Engineer: The target is spore protein SP21 from Desulfovibrionaceae, and the site spans its helices, strands and loops.

Target: MAKLNWNPWMGLADMKAELERVLAEAARRGRAPSAVSEKAYFWAPAADVLETAEAFVITMELPGVEREDVAVEVKTRTLWVYGERAFVKLGEGEGVYHSLERSYGPFARRFALPKGVDRGGVTAVFRNGLLEITLPKESPEARRRRIPIY

Starting minibinder: GLGPDEVEVFEEPSPLMLEVFKELMKFAREVIEKLGVEDPEEYEEEAEDYIWWLLMRERLRASKAQ

Predicted structure:
């Protein structure tokens, strides 16, 4: 049993301030993103989606992300992956970057959930910079039990 | 319990999360309107994703405190 004493109303003012800053910055650039994977404030990790007879499997590349900084949320018809890859700035005398090509900060991906997924069985494992999300299919027997009786 | 490599999977937002989400969406729409952008619907989609990220981050932090 989860003992969540968390009250998101406590952080509302701070979230509003951050949200307003993000929206103002997007407006200054003169464009909104055209897709979730290309949102201006989220970088979009690469991912594959595999379907087997038993499951859909998403494999997402998240090198340098801590396991504690990634989360998966299963909604009615969508699956969301959220997280953040921290950038560690160097202090004076610690070195100099000659190139910065990696995306840092918030990331997000949204996936459509196909019908027939056993939502209660969704699991996620993070190892070696790969997030593997398994979306098991409902068994044929479970599906037949849901057929309405007329 | 979670195993050592497992990532937490949340199934549905709580009713309290949904209330805060709606309030933040209302606020975002007001800000987008004041900014006068050409395509406010696209900005609302960006805001929706960012709001879920903010709420998810806070929920994840609460879960880790256990």
């Amino acid at each position: 049993m989860a003992k969540l004493n968390w009250n998101p109303w406590m952080g509302l003012a701070d979230m509003k301030a951050e949200l307003e800053r993000v929206l103002a910055e997007a407006a200054r650039r003169g464009r909104a993103p055209s897709a979730v994977s290309e949102k201006a404030y989220f970088w979009a990790p690469a991912a594959d989606v595999l379907e087997t007879a038993e499951a859909f499997v998403i494999t997402m590349e998240l090198p340098g992300v801590e396991r504690e900084d990634v989360a998966v949320e299963v909604k009615t018809r969508t699956l969301w992956v959220y997280g953040e890859r921290a950038f560690v700035k160097l202090g004076e005398g610690e070195g100099v970057y000659h190139s910065l090509e990696r995306s840092y900060g918030p990331f997000a991906r949204r996936f459509a959930l196909p019908k027939g997924v056993d939502r209660g069985g969704v699991t996620a494992v993070f190892r070696n910079g790969l997030l593997e999300i398994t979306l098991p299919k409902e068994s044929p027997e479970a599906r037949r039990r849901r057929i309405p009786i007329y | 319990g979670l195993g050592p490599d497992e990532v937490e999977v949340f199934e549905e937002p709580s009713p309290l999360m949904l209330e805060v989400f709606k309030e933040l969406m209302k606020f975002a729409r007001e800000v987008i309107e004041k900014l006068g952008v050409e395509d406010p619907e696209e900005y609302e989609e960006e805001a929706e994703d960012y709001i879920w990220w903010l709420l998810m981050r806070e929920r994840l932090r609460a879960s880790k405190a256990q």

Analyst: The binder lays two helices and a short strand against that site. All structures and effects on binding here are computed predictions, presumably reasonable guesses, rather than measurements. Each mutant of the binder is compared with the parent, the best design so far.

Engineer: What about serine in place of Glu11 and glycine in place of Ala62? Glu11 only grazes the target, while Ala62 rests on target Trp6.

Analyst: Predicted binding is essentially unchanged, so the parent stays. Both new residues make only faint contact, suggesting that neither original side chain contributes much.

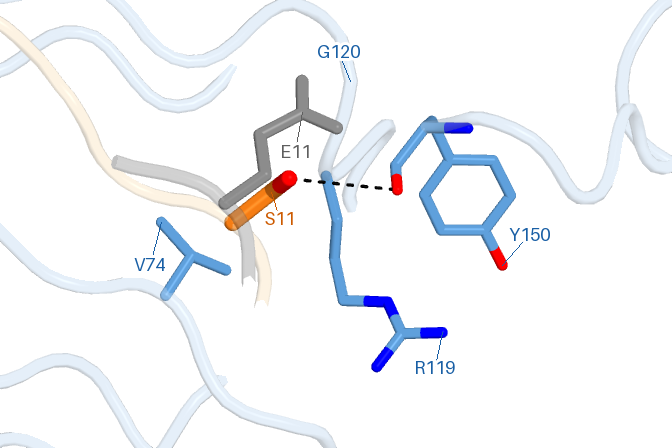
Serine in place of Glu11 near target Val74 and Arg119, with the old side chain gray, the new orange and target residues blue. The close-ups each come from a single predicted structure, whose polar contacts are dashed; the text follows the consensus of the predictions, so the two can differ.

Engineer: And lysine in place of both that Glu11 and Arg59, which touches target Trp6 and pairs with Glu73?

Analyst: The mutant scores about level with the parent and is set aside. Lys11 meets target Gly120, while Lys59 keeps Trp6 but loses the salt bridge, which may be dispensable.

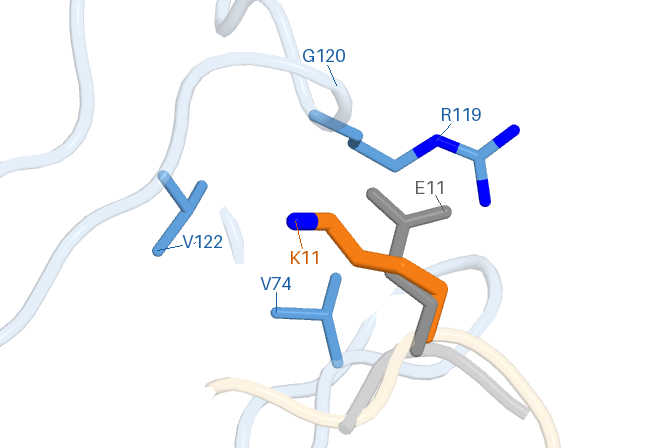
Lysine in place of Glu11, near target Arg119 and Gly120.

Engineer: Aspartate in place of Glu46, with tyrosine in place of Trp53, both in the second helix? Glu46 touches target Pro33, and Trp53 lies against Phe42 and Pro106.

Analyst: Predicted affinity increases, and both mutations carry forward. Asp46 forms a salt bridge with target Arg31 and touches Tyr41. Tyr53 keeps the old contacts and adds target Tyr82. Either the charge pair or the extra aromatic packing could be responsible.

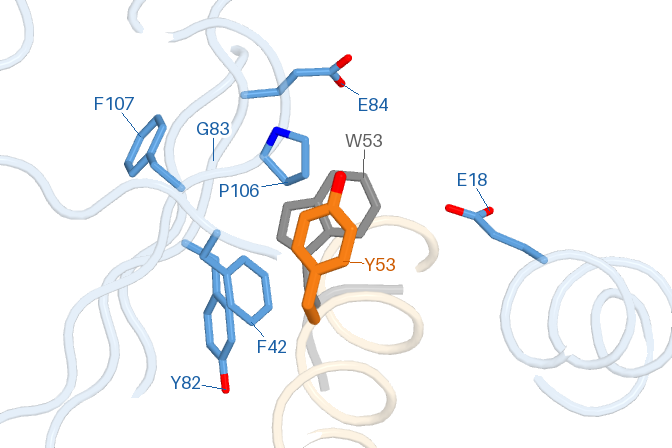
Tyrosine in place of Trp53, among target Phe42, Tyr82 and Pro106.

Engineer: What of threonine in place of Glu12 and tyrosine in place of that Asp46? Glu12, in the loop after the strand, now hydrogen-bonds to target Val74 and Thr76 and pairs with Arg119.

Analyst: This scores below the parent. Thr12 has no stable contact, and Tyr46 trades the salt bridge for packing against target Val22 and Pro33. Losing this parent's polar links is a plausible cause.

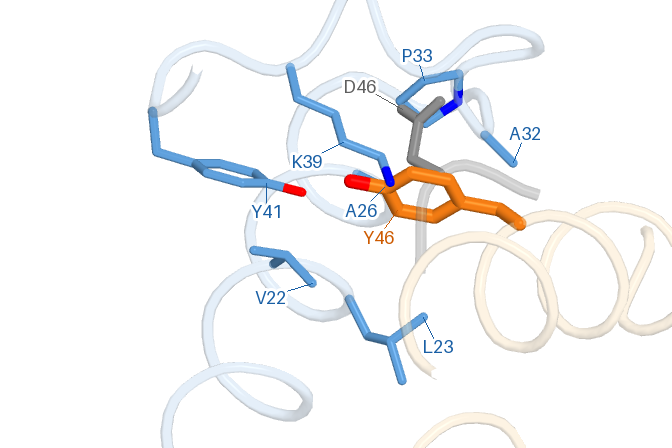
Tyrosine in place of Asp46, near target Val22 and Pro33.

Engineer: Tyrosine in place of the same Glu12, with valine in place of Leu54, which sits against target Met15 and Glu18?

Analyst: Predicted binding is reduced. Tyr12 retains only the backbone bond to target Val74, and the shorter Val54 reaches only Met15. Either loss could matter.

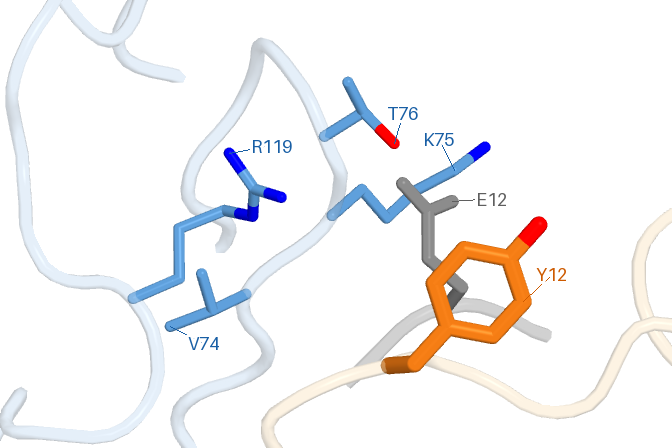
Tyrosine in place of Glu12, beside target Val74, Thr76 and Arg119.

Engineer: How about methionine in place of Ile51 and tyrosine in place of Arg57? Ile51 contacts target Leu19, and Arg57 forms a salt bridge with Glu18.

Analyst: Predicted affinity decreases sharply. Met51 still meets target Leu19, while Tyr57 shifts to Glu84 and Pro106. The salt bridges to target Glu18 and Arg31 disappear. Lost charge pairing may explain it, though methionine could also fit poorly.

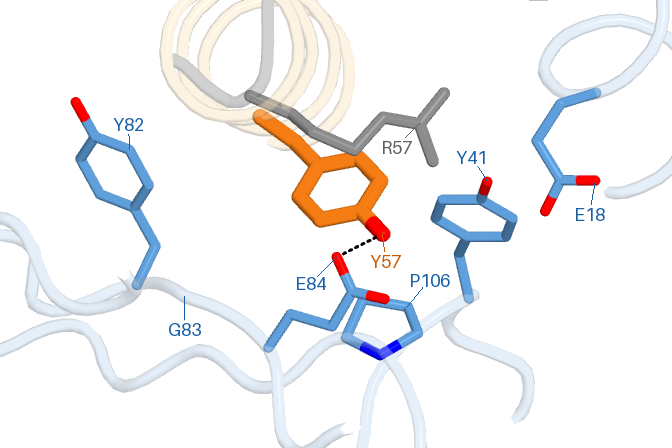
Tyrosine in place of Arg57, near target Glu18, Glu84 and Pro106.

Engineer: And threonine in place of Val7, with lysine in place of Glu19? Val7, just before the strand, nestles against target Arg67, Ala124 and Leu131. Glu19, in the first helix, leans on target Trp9.

Analyst: The pair scores below the parent. Thr7 keeps a backbone bond to target Ala124 but swaps the old packing for Val70, and Lys19 hardly reaches Trp9. A hydroxyl may suit that largely hydrophobic patch poorly, although the looser tryptophan contact could also contribute.

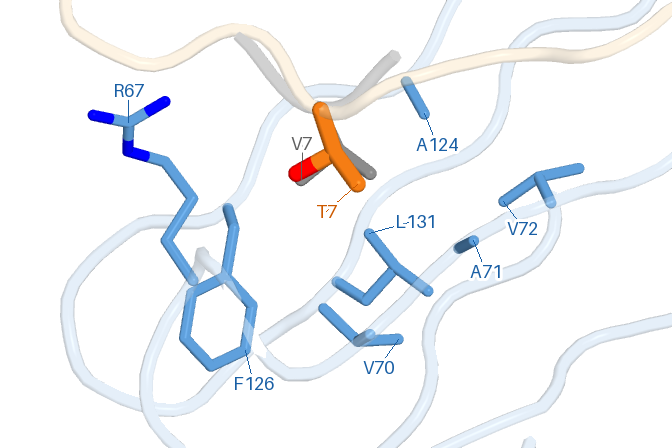
Threonine in place of Val7, among target Val70, Ala124 and Leu131.

Engineer: Threonine in place of the lightly engaged Glu11, plus glutamate in place of Ile51, the neighbor of target Leu19?

Analyst: The mutant scores far below the parent. It cannot be placed reliably on the target, so its contacts are unknown. Putting a charge against a hydrophobic leucine is the likelier cause, but that mutation is not isolated.

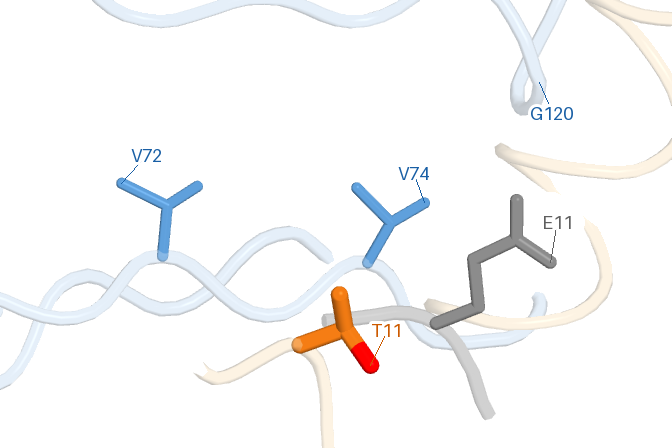
Threonine in place of Glu11, with the mutant laid onto the parent's pose near target Val72, Val74 and Gly120.

Engineer: What does isoleucine in place of Tyr50 do alone? The tyrosine hydrogen-bonds to target Glu18 and lies against Val22, Tyr41 and Phe42.

Analyst: Predicted binding is improved, making this the new parent. Ile50 keeps target Tyr41 and Phe42 and picks up Leu19 and Pro33. A compact, branched side chain probably fits this hydrophobic cluster well enough to outweigh losing both the hydrogen bond and the nearby salt bridges to target Arg31.

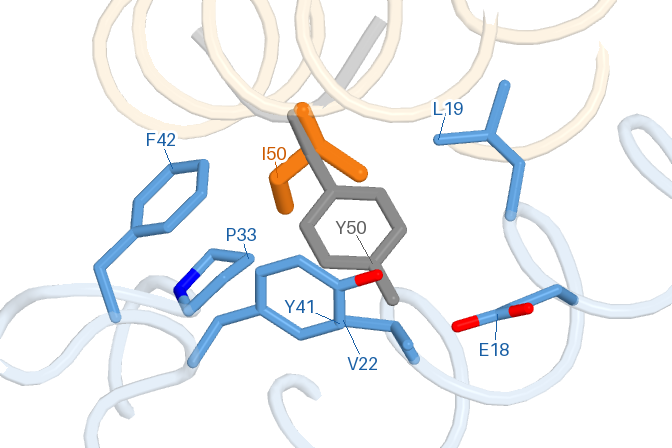
Isoleucine in place of Tyr50, among target Leu19, Pro33, Tyr41 and Phe42.

Engineer: Tyrosine in place of Leu35 and methionine in place of Leu60? Leu35 covers target Leu23, Ala24 and Ala27, while Leu60 touches Asp69, Val70 and Ala71.

Analyst: Predicted affinity holds about steady, and neither is kept. Tyr35 loses target Leu23 and Met60 loses Val70, while binder Lys34 gains a salt bridge with target Glu20. These shifts may cancel out.

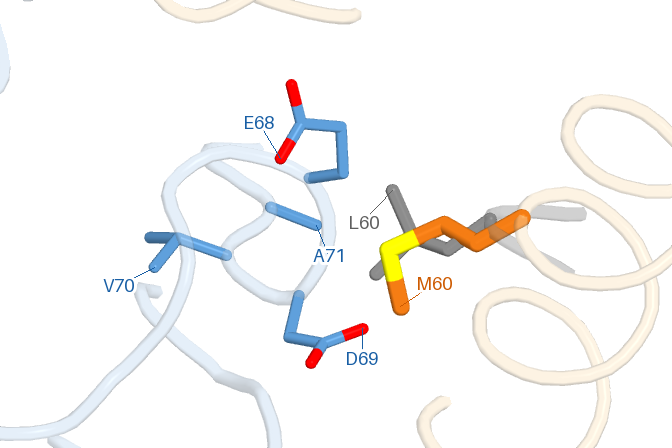
Methionine in place of Leu60, beside target Asp69, Val70 and Ala71.

Engineer: What about glutamine in place of Glu11, still only brushing the target, and tryptophan in place of Leu54, still against target Met15 and Glu18?

Analyst: It scores about the same, so the parent stays. Gln11 touches target Val74 and bonds to the backbone of Arg119. Trp54 adds target Leu19 and Tyr41, but binder Ile50 loses its own contact with that leucine. The big ring may simply take over surface that is already covered.

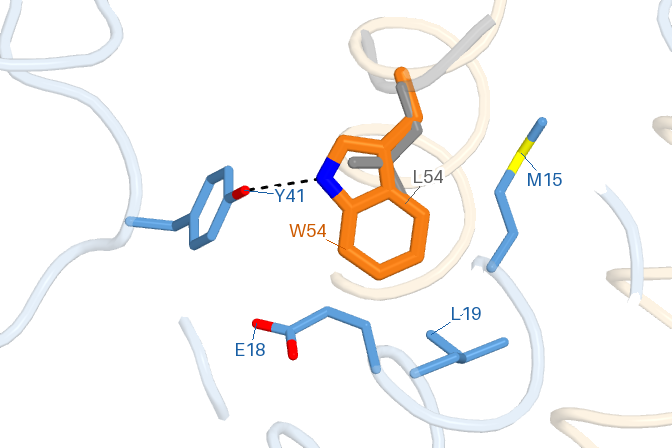
Tryptophan in place of Leu54, among target Met15, Glu18, Leu19 and Tyr41.

Engineer: Serine in place of Val9, with aspartate in place of Glu23? From the strand, Val9 meets target Val72, Val122 and Thr123. Glu23 touches target Trp9 and Leu12 and pairs with Lys16.

Analyst: Predicted binding is greatly reduced. Ser9 makes no lasting contact, and binder Pro4 and Asp5 lose their polar links to the target. Asp23 gives up only target Leu12. That points to Val9 as a hydrophobic anchor for the whole segment, though the mutations are not separated.

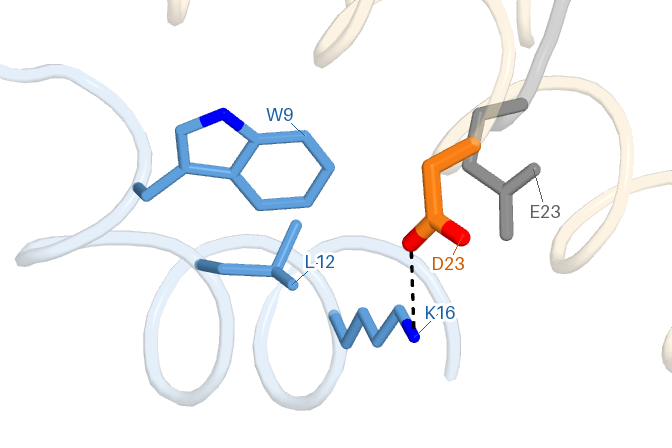
Aspartate in place of Glu23, near target Trp9, Leu12 and Lys16.

Engineer: And tyrosine in place of Asp46 by itself? In this parent, the aspartate touches target Pro33 and hydrogen-bonds to Ser34.

Analyst: Predicted binding is roughly unchanged, and aspartate remains. Tyr46 spreads over target Val22, Ala26, Pro33 and Tyr41, perhaps making up for the lost Ser34 bonds. This hints that Thr12 causes the drop in the earlier double mutant, but that parent also has an Asp46 salt bridge to lose.

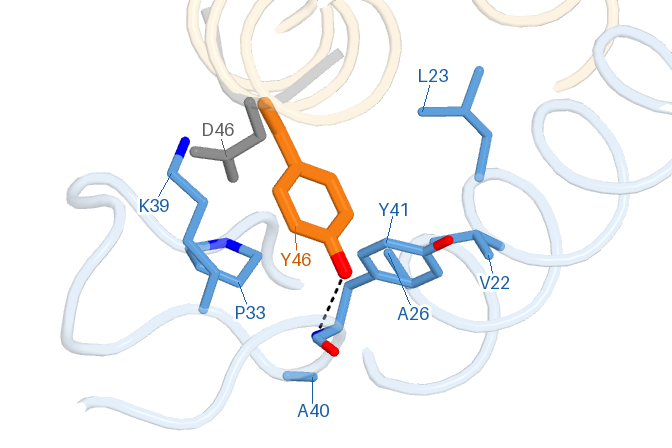
Tyrosine in place of Asp46, among target Val22, Ala26, Pro33 and Tyr41.

Engineer: Methionine in place of Arg59, which now contacts only target Trp6?

Analyst: Predicted affinity decreases. Met59 touches the same tryptophan, so the contacts do not explain it. Since the mutant with lysine here holds level, a positive charge near target Glu73 may help even without a salt bridge.

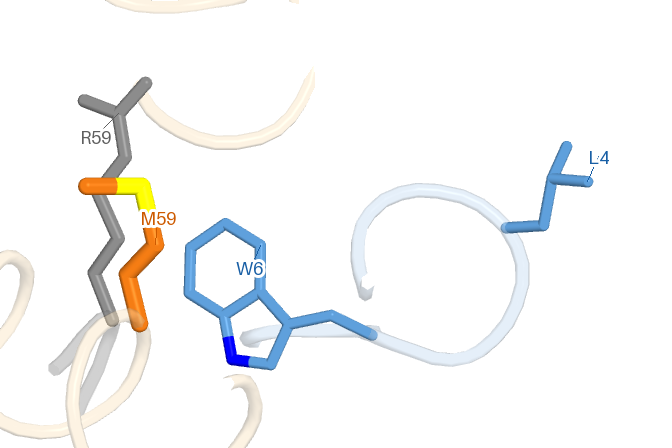
Methionine in place of Arg59, near target Leu4 and Trp6.

Engineer: How about phenylalanine in place of Val9, next to target Val72, Val122 and Thr123, and histidine in place of Tyr43? Tyr43 hydrogen-bonds to the backbone of target Ala26 and Arg31 and touches Ala27, Ala32 and Pro33.

Analyst: That mutant scores below the parent. Phe9 still finds three target valines, but binder Val7 loses its backbone bond to target Ala124. His43 only skims the surface, possibly too short to make tyrosine's hydrogen bonds. Either mutation could account for the drop.

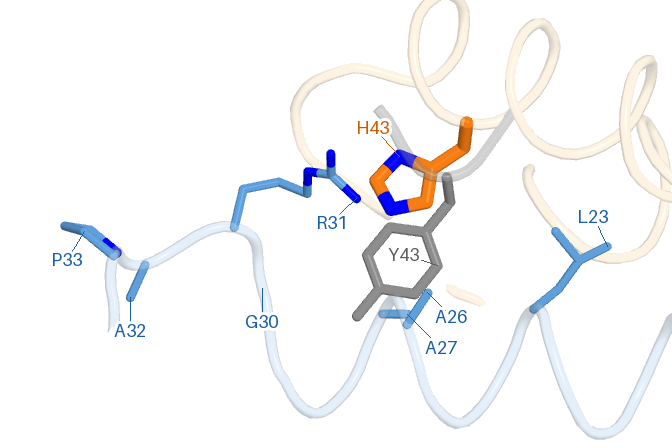
Histidine in place of Tyr43, near target Ala26, Ala27 and Arg31.

Engineer: Proline in place of Glu8 and glycine in place of Glu12? They flank the strand and, in this parent, just graze target Val72 and Val74, respectively.

Analyst: The mutant scores above the parent, and both mutations are kept. Pro8 makes a backbone hydrogen bond with target Val72, and the backbone of Gly12 bonds to Glu73 and Val74. Proline may stiffen one end of the strand while glycine lets the other turn, at little cost now that the Glu12 side chain is idle. The Val72 bond also appears in lower-scoring mutants, so it may not be enough alone.

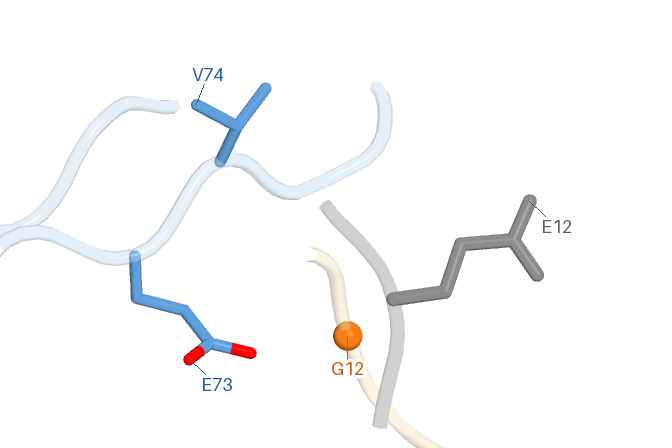
Glycine in place of Glu12, beside target Glu73 and Val74.

Engineer: Which design comes out best overall?

Analyst: The one carrying Pro8, Gly12, Asp46, Ile50 and Tyr53. It scores far above the start, and its interface is predicted with confidence.

Final minibinder: GLGPDEVPVFEGPSPLMLEVFKELMKFAREVIEKLGVEDPEEYEEDAEDIIWYLLMRERLRASKAQ

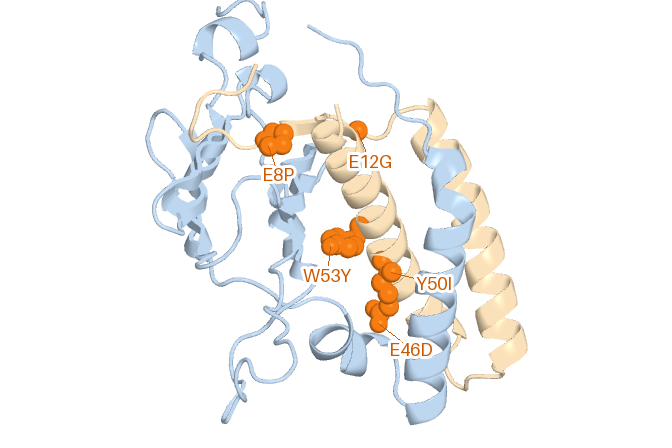
The whole final complex, with the target pale blue, the binder pale orange and the side chains that differ from the start as orange spheres.

Engineer: So what does this target want from a binder?

Analyst: The predictions favor a strand that pairs its backbone with target Val72 and Val74, held by modest hydrophobic side chains at binder positions 7 and 9 and flanked by Pro8 and Gly12. The first helix supplies a mostly nonpolar face along target Pro8 to Ala27.

On the second helix, they favor hydrophobic residues at 50, 51 and 54 against target Met15, Leu19 and Phe42, with tyrosines at 43 and 53 for packing and hydrogen bonds to the target's backbone. Positive charges at binder positions 57 and 59 complement target Glu18 and Glu73. Binder positions 11, 35, 46, 60 and 62 appear more tolerant.

The changes most worth avoiding are a polar residue at 9, a charge at 51 and loss of arginine at 57. Each accompanies a large fall in predicted affinity, though always alongside a second mutation.